# Exploring a minibinder interface with a Sphingomonas thioredoxin domain

The target is a thioredoxin domain-containing protein from Sphingomonas.

Target sequence: MRRYRTLIAGALLLTGAAPAEPARYPPRSILLFVASWCAPCHGELRQLPAIAAGAGAYRVLVVPIDRGRATDAMLRAVPAEQLWRPDMERLTELRGDLLAKTAGLPFSVAIGGDGRACAMHRGGMTAASARAMRVECEG

Starting minibinder: SEEKEELKAFLERMLEELKEKLAGASPEERLKIIREYAEKIQRRFSEYLDKLDPDDAEEKILEFYEDNPNAVMYFDDDDPVYNSELIELLESLE

This is the structural model for those sequences.
Amino acid sequence: MRRYRTLIAGALLLTGAAPAEPARYPPRSILLFVASWCAPCHGELRQLPAIAAGAGAYRVLVVPIDRGRATDAMLRAVPAEQLWRPDMERLTELRGDLLAKTAGLPFSVAIGGDGRACAMHRGGMTAASARAMRVECEG
Amino acid sequence: SEEKEELKAFLERMLEELKEKLAGASPEERLKIIREYAEKIQRRFSEYLDKLDPDDAEEKILEFYEDNPNAVMYFDDDDPVYNSELIELLESLE
Repeated sequence: MRRYRTLIAGALLLTGAAPAEPARYPPRSILLFVASWCAPCHGELRQLPAIAAGAGAYRVLVVPIDRGRATDAMLRAVPAEQLWRPDMERLTELRGDLLAKTAGLPFSVAIGGDGRACAMHRGGMTAASARAMRVECEG
Repeated sequence: SEEKEELKAFLERMLEELKEKLAGASPEERLKIIREYAEKIQRRFSEYLDKLDPDDAEEKILEFYEDNPNAVMYFDDDDPVYNSELIELLESLE
């Protein structure tokens, strides 16, 4: 994962004395990467309400990495506010960054308050593992 | 089916090519090569599923993986039958 302790991608704003890299990902979220070809991802999404409960104040966002009719069907029950469908440019960035640490799914990344990855989980997410990821990022 | 057999043949070719490329690769190159082949395989799986009834995708991909466990492109810590040779190779790297 590329680190931005010092600036700048895009229109980074230097506000007074606080140079900061832009928030790369939604703060306080758990990104749940999925694909239609990932058999356990289908079961994971059936547990989305429990995963979200375990995540607490962290927002769970389902992020498909493929496209197609099977993808659309898998995502049918995911509430729109929990769905982040990247366009091709954004998916390329994700593959070069967060997804660079895996060749497989299910895979999840927790994003801290600074908009940067603070925890990762290989395998299916559960309420317990979502809580553990949030705690890891908070502590 | 013919689509299933074509997918199986594709995967066999991809795994053979991957092994050949890894044999000549430095440690720094190995992860990049593995990810490139994983992406090729993932795109091919998506194409296969696009030919099916979308409501059957989970069932059909599970059937494929049961018959071809080395083709699995996902982690399953509780069921190693679903781990692919590719995923296991990646997990063995630093």

Every structure and every effect on binding described here is a computational prediction, not a measurement.

## Around the target's W37

The first mutant combines L49->K and Y65->F. The binder's L49 rests against target S36 and W37, while its Y65 touches target A39 and hydrogen-bonds to the backbone of W37. With both substitutions built in, the target is predicted to find the binder a far looser partner. No reliable bound arrangement emerges, and the starting design remains the reference, the best design so far. Burying a charge or losing a hydrogen bond could each be costly, but this pair cannot separate the two.

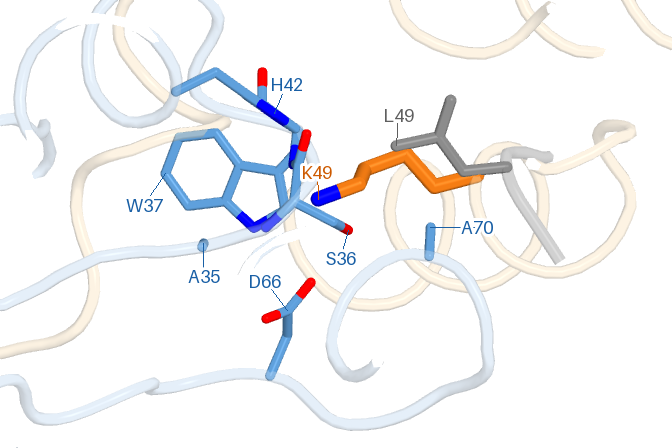
L49->K overlaid on the reference pose near target S36, W37 and D66, with the old side chain in gray, the new one in orange and target residues in blue. These views use one predicted model apiece and draw its polar contacts as dashes; the discussion ignores those that don't recur across predictions.

I61->T puts a smaller, more polar side chain where the binder meets target W37 and A39. For predicted binding, the substitution is inconsequential, and it is not kept. Threonine reaches the same residues, probably because its branched shape partly mimics isoleucine.

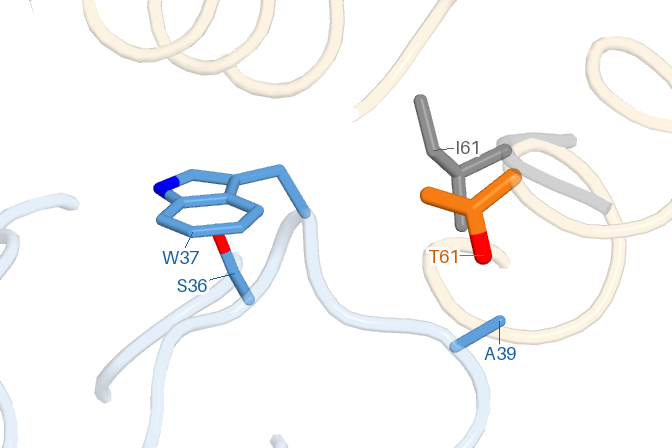
I61->T beside target S36, W37 and A39.

## Loops on both sides of the interface

D50->N removes a charge from the end of the binder's second helix, where aspartate hydrogen-bonds with target R69. The prediction flags an affinity gain, and this mutant becomes the reference. N50 keeps the bonds to R69, adds others to the backbone of target R67 and A70, and lies against G68. A likely reason is that asparagine's amide can donate hydrogen bonds as well as accept them, which suits exposed backbone.

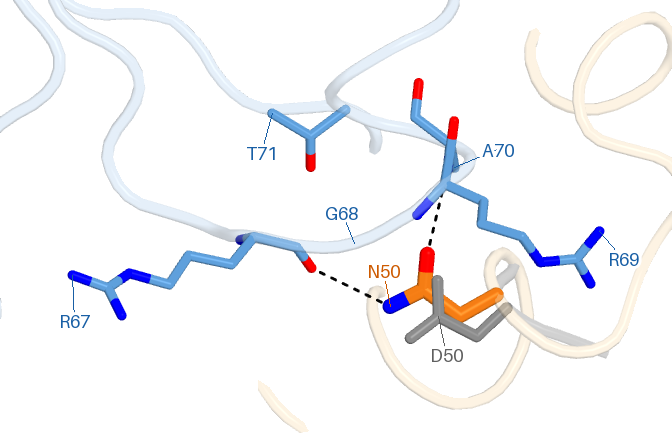
D50->N beside the target stretch from R67 to T71.

V72->T adds a hydroxyl to a binder loop residue that has no consistent contact with the target. With this substitution, computed affinity rises, so T72 is carried forward.

The threonine only grazes target P40 and L105, but the binder as a whole shifts. Its E58, I61 and L62 now engage target H42, giving up their respective contacts with target R46, W37 and A39. The gain may come from this repositioning, since T72's own contacts hardly explain it.

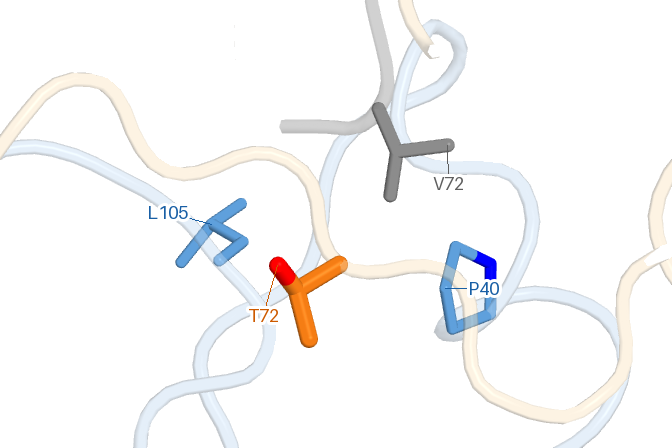
V72->T near target P40 and L105, with the old binder overlaid on the new pose.

Y74->S removes a ring from the same binder loop. In the shifted pose, Y74 lies against target G104, L105, P106 and R122 and hydrogen-bonds to the backbone of P106 and G123. Once it is replaced, the binder is expected to grip about as tightly as the reference, which keeps Y74. Serine touches only G104, though a new hydrogen bond from binder Q42 to the backbone of target A103 may compensate.

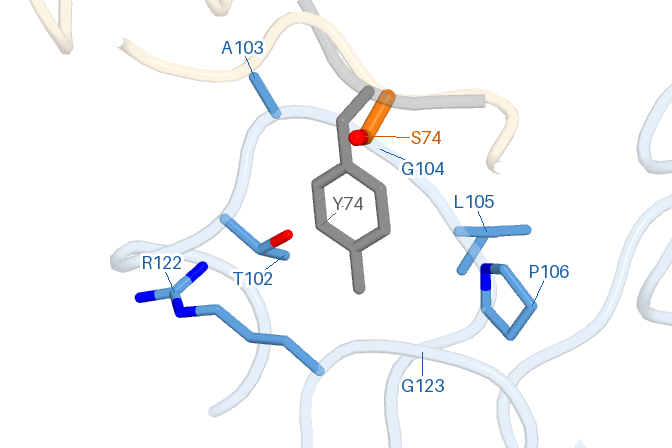
Y74->S with target G104, L105, P106, R122 and G123.

L52->W enlarges a binder loop residue whose backbone hydrogen-bonds to target R69. The predicted effect on affinity is detrimental, and L52 stays. Tryptophan merely brushes R69 and the bond is gone, suggesting that the bulky ring disturbs the loop's placement.

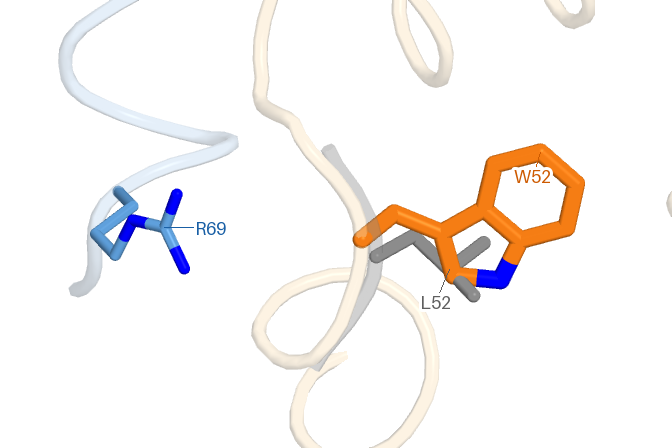
L52->W next to target R69.

## The second helix and the target's A103

A38->V adds a branched side chain where the binder makes only glancing contact with target A103. If it is introduced, the target is expected to find the binder a looser partner, so it is dropped. Valine engages A103 no better, and binder R35 loses contact with target T102. Branching so close to the backbone may strain the helix without adding useful reach.

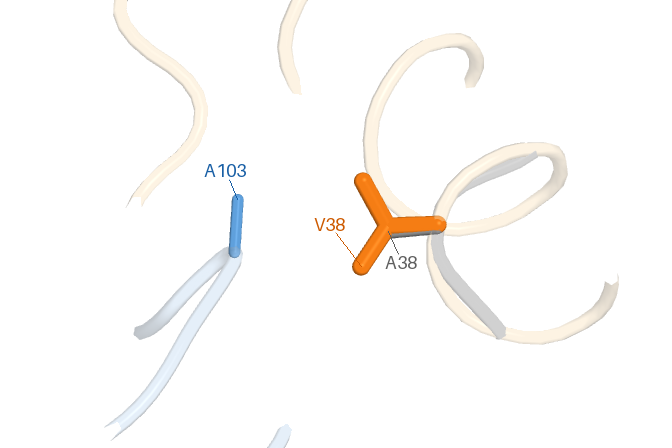
A38->V near target A103, with the old binder overlaid on the new pose.

The next mutant pairs I34->R with A38->F. Binder I34 sits against target A103, which A38 just skims. For modelled binding, the pair is beneficial, and both substitutions enter the reference.

R34 has little contact with A103, but F38 nestles among target W37, I65, A103 and G104. Binder E39 now meets target R95 and binder Q42 hydrogen-bonds to W37, while the bonds from binder R35 to target R95 and from binder E58 to target H42 disappear. Phenylalanine plausibly reaches a hydrophobic patch that valine cannot, although neither substitution is tested alone.

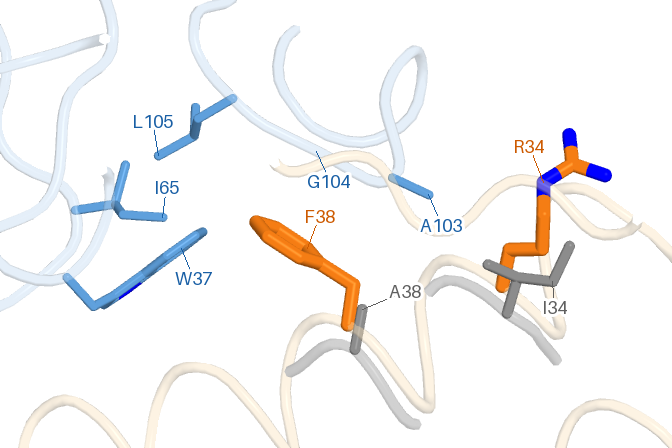
A38->F and I34->R with target W37, I65, A103, G104 and L105.

## Across the second and third helices

L49->Y and E58->Y put aromatic rings on both helices. Binder L49 contacts target S36 and W37, and binder E58 now forms a salt bridge with target R76. The calculation flags a large affinity loss, and the reference stands. Y49 touches only W37, Y58 trades the salt bridge for contact with target H42 and M74, and binder Q42 loses its bond to W37. Tyrosine may be too large for the leucine's place, but either substitution could be responsible.

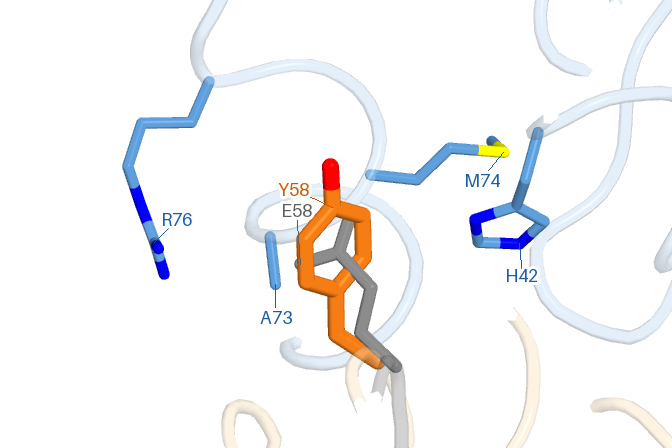
E58->Y among target H42, A73, M74 and R76.

L31->F comes together with Q42->M. Binder L31 leans on target K101, while binder Q42 both touches and hydrogen-bonds to target W37. With this pair, predicted affinity falls, and neither is kept.

F31 spreads across target A100, K101 and T102. M42 still touches W37, but the hydrogen bond passes to binder S46. Meanwhile, binder F38, E39 and S46 lose their packing against target I65, R95 and D66, respectively. These scattered losses may outweigh whatever the larger ring adds.

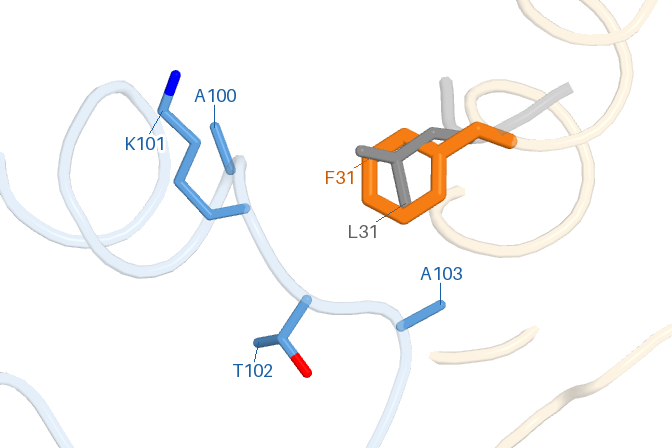
L31->F beside target A100, K101, T102 and A103.

Another mutant joins F45->M to I61->T. Binder F45 rests on target W37, and binder I61 on target A39 and H42. Once both are changed, the modelled grip is about as tight as before, so the reference is unchanged. The new side chains keep the same partners, which probably explains the tolerance. Binder E58 gains contact with target A73 and M74, while binder Q42 loses its bond to W37 and binder E66 its salt bridge to target R46.

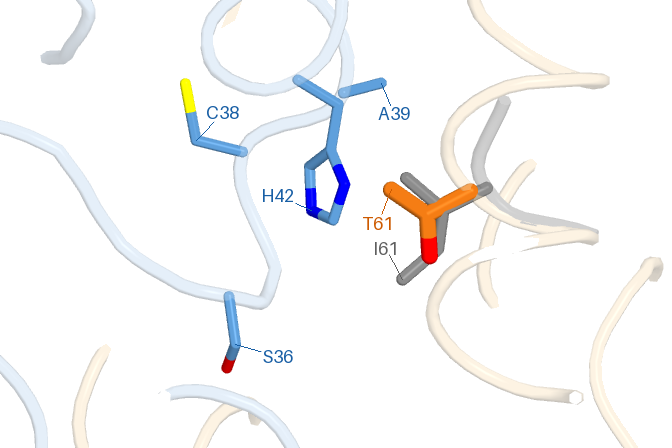
I61->T with target S36, C38, A39 and H42.

E58->A removes the binder carboxylate that pairs with target R76. No effect on affinity is expected, and the reference keeps E58. Alanine makes only faint contact with target H42 and A73. The salt bridge seems to be worth little, as is common for charge pairs exposed to water.

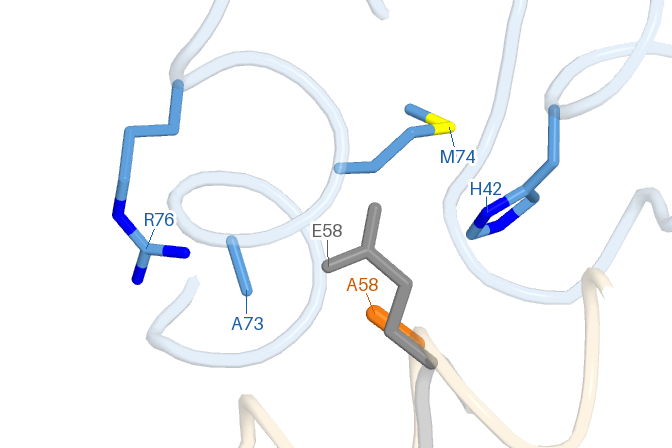
E58->A near target H42, A73, M74 and R76.

R35->M and L62->N come next. Binder R35 lies along target L99, A100 and T102, hydrogen-bonding to the backbone of L99 and T102, while binder L62 touches target H42. With both engineered in, the target is predicted to find a looser partner, and the mutant is set aside.

M35 contacts target L99, A100 and A103 without those backbone bonds, and N62 leaves H42 to hydrogen-bond with target R46. Binder L31 also loses target K101, and binder M73 loses target C38 and P40. The missing arginine bonds are a plausible cause, though N62 may contribute.

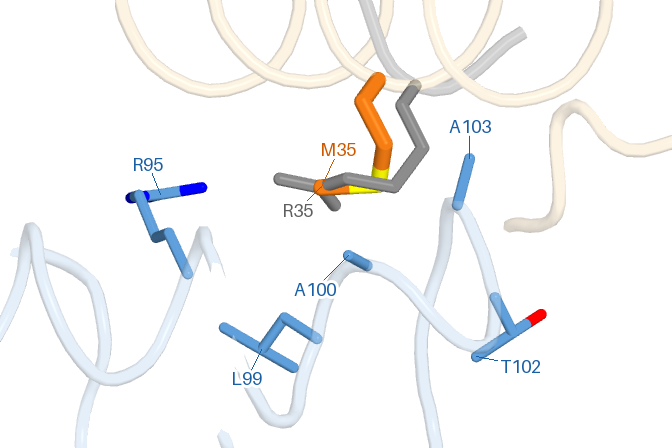
R35->M with target R95, L99, A100, T102 and A103.

L49->K now appears alone, replacing the binder leucine against target S36 and W37. For predicted binding, it is severely harmful, and L49 stays. As with the first mutant, no dependable pose is found, so lysine alone is enough to do the damage here. Together with the tyrosine mutant, this suggests that the site needs a nonpolar side chain of about leucine's size.

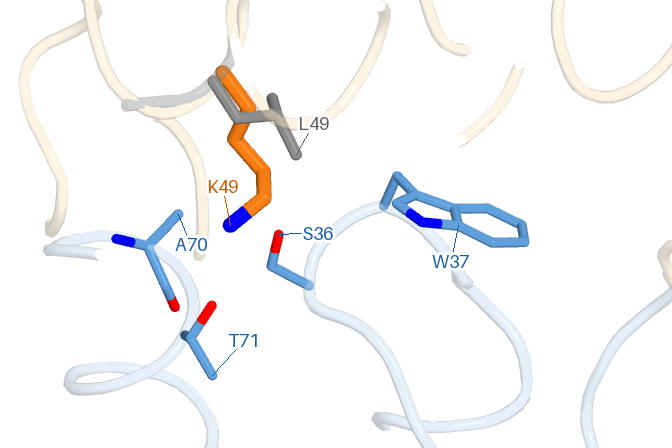
L49->K overlaid on the reference pose near target S36, W37, A70 and T71.

## The third helix and the loop beyond it

Y65->H puts a smaller ring where the binder now covers target A39, P40 and G43. It is flagged as a possible neutral change for predicted affinity and is not adopted. Histidine retains A39 and P40, which may be all this position needs. Elsewhere, binder E66 loses its salt bridge to target R46, and binder R43 approaches the similarly charged target R95.

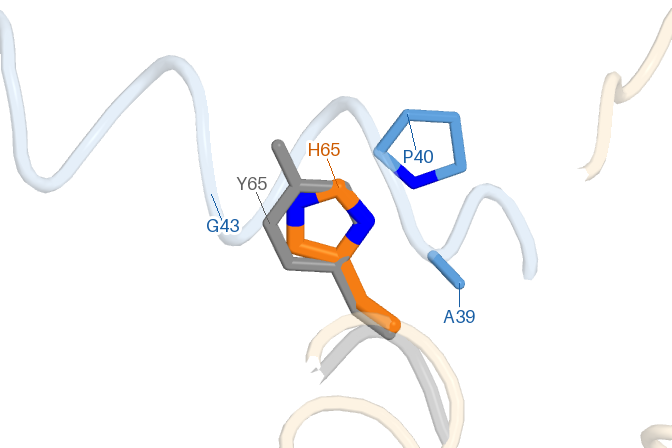
Y65->H beside target A39, P40 and G43.

Y65->M swaps the same binder ring on target A39, P40 and G43 for a flexible nonpolar chain. With methionine, computed affinity stays where it is, and so does the reference. M65 also holds A39 and P40, suggesting that a ring is optional. Binder E66 again loses target R46, while binder E58 gains a hydrogen bond to target H42.

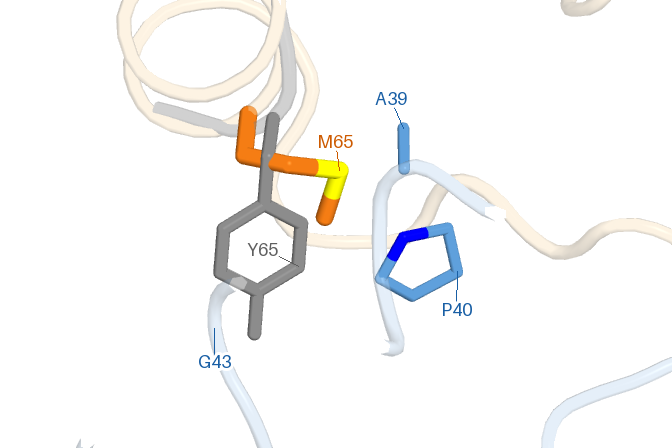
Y65->M beside target A39, P40 and G43.

Y74->S returns on the current reference, where the binder tyrosine still touches target G104, L105, P106 and R122 and bonds to the backbone of P106 and G123. Once it is made, the binder is predicted to hold on about as tightly, and Y74 remains. Serine only skims target A103, G104 and L105. Binder D76 gains a hydrogen bond to target T102, and binder E58 loses its bridge to target R76. The contacts do not readily explain why so much can be lost so cheaply.

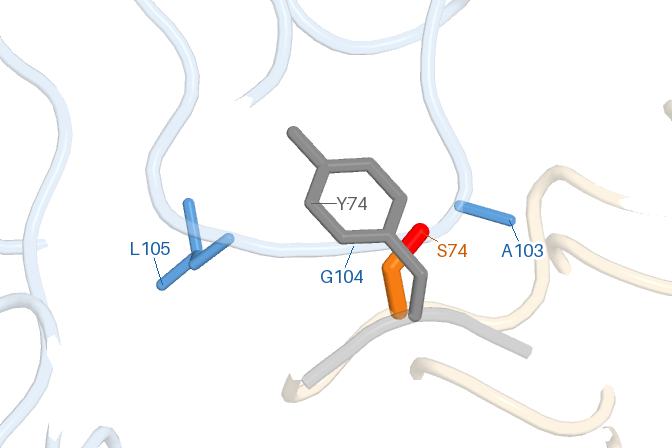
Y74->S near target A103, G104 and L105, with the old binder overlaid on the new pose.

Y65->E is combined with F75->Y. Binder Y65 covers target A39, P40 and G43, while binder F75 rests on target A103 and shares a backbone hydrogen bond with it. The expected effect on affinity is detrimental, and the pair is dropped.

E65 keeps A39 and takes over the salt bridge to target R46 from binder E66. Y75 loses the backbone bond and just grazes target A103 and G104, and binder Y74 no longer packs against target P106. A charge beside a nonpolar patch, a displaced loop, or both could account for the loss.

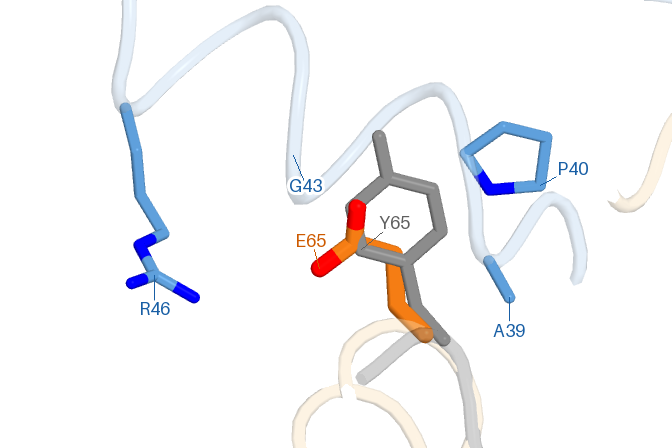
Y65->E with target A39, P40, G43 and R46.

## The whole interface

The best design carries I34->R, A38->F, D50->N and V72->T, and is predicted to bind far better than the starting minibinder.

Final sequence: SEEKEELKAFLERMLEELKEKLAGASPEERLKIRREYFEKIQRRFSEYLNKLDPDDAEEKILEFYEDNPNATMYFDDDDPVYNSELIELLESLE

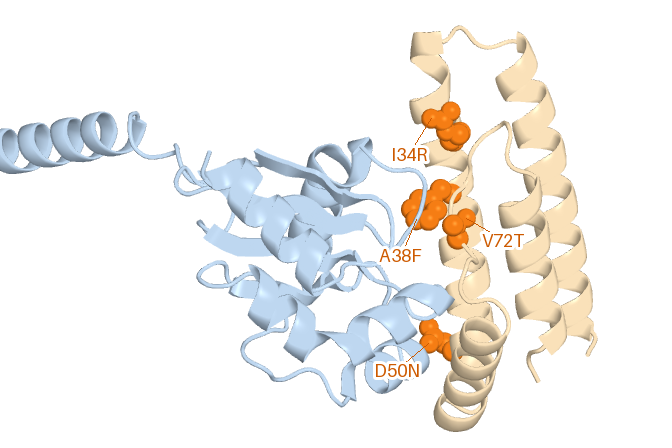
The final complex, with the target in pale blue, the binder in pale orange and the side chains that differ from the start as orange spheres.

The predictions favor a binder that surrounds target W37 with well-fitted nonpolar side chains: leucine at binder position 49, phenylalanine or methionine at 45, and phenylalanine at 38, which was tested only alongside R34. They also favor hydrogen bonds to the target's backbone, most clearly from binder N50 and probably from binder R35. Threonine at binder position 72 helps, apparently by changing the pose.

Other binder positions look more forgiving. Position 58 accepts alanine, 61 threonine, 65 histidine or methionine, and 74 serine, so even a well-connected side chain can be dispensable. The predictions argue most clearly against lysine at 49, and also against valine at 38 and tryptophan at 52. Tyrosine at 49 or 75, methionine at 35 or 42, and glutamate at 65 deserve caution too, although each was seen only in a double mutant.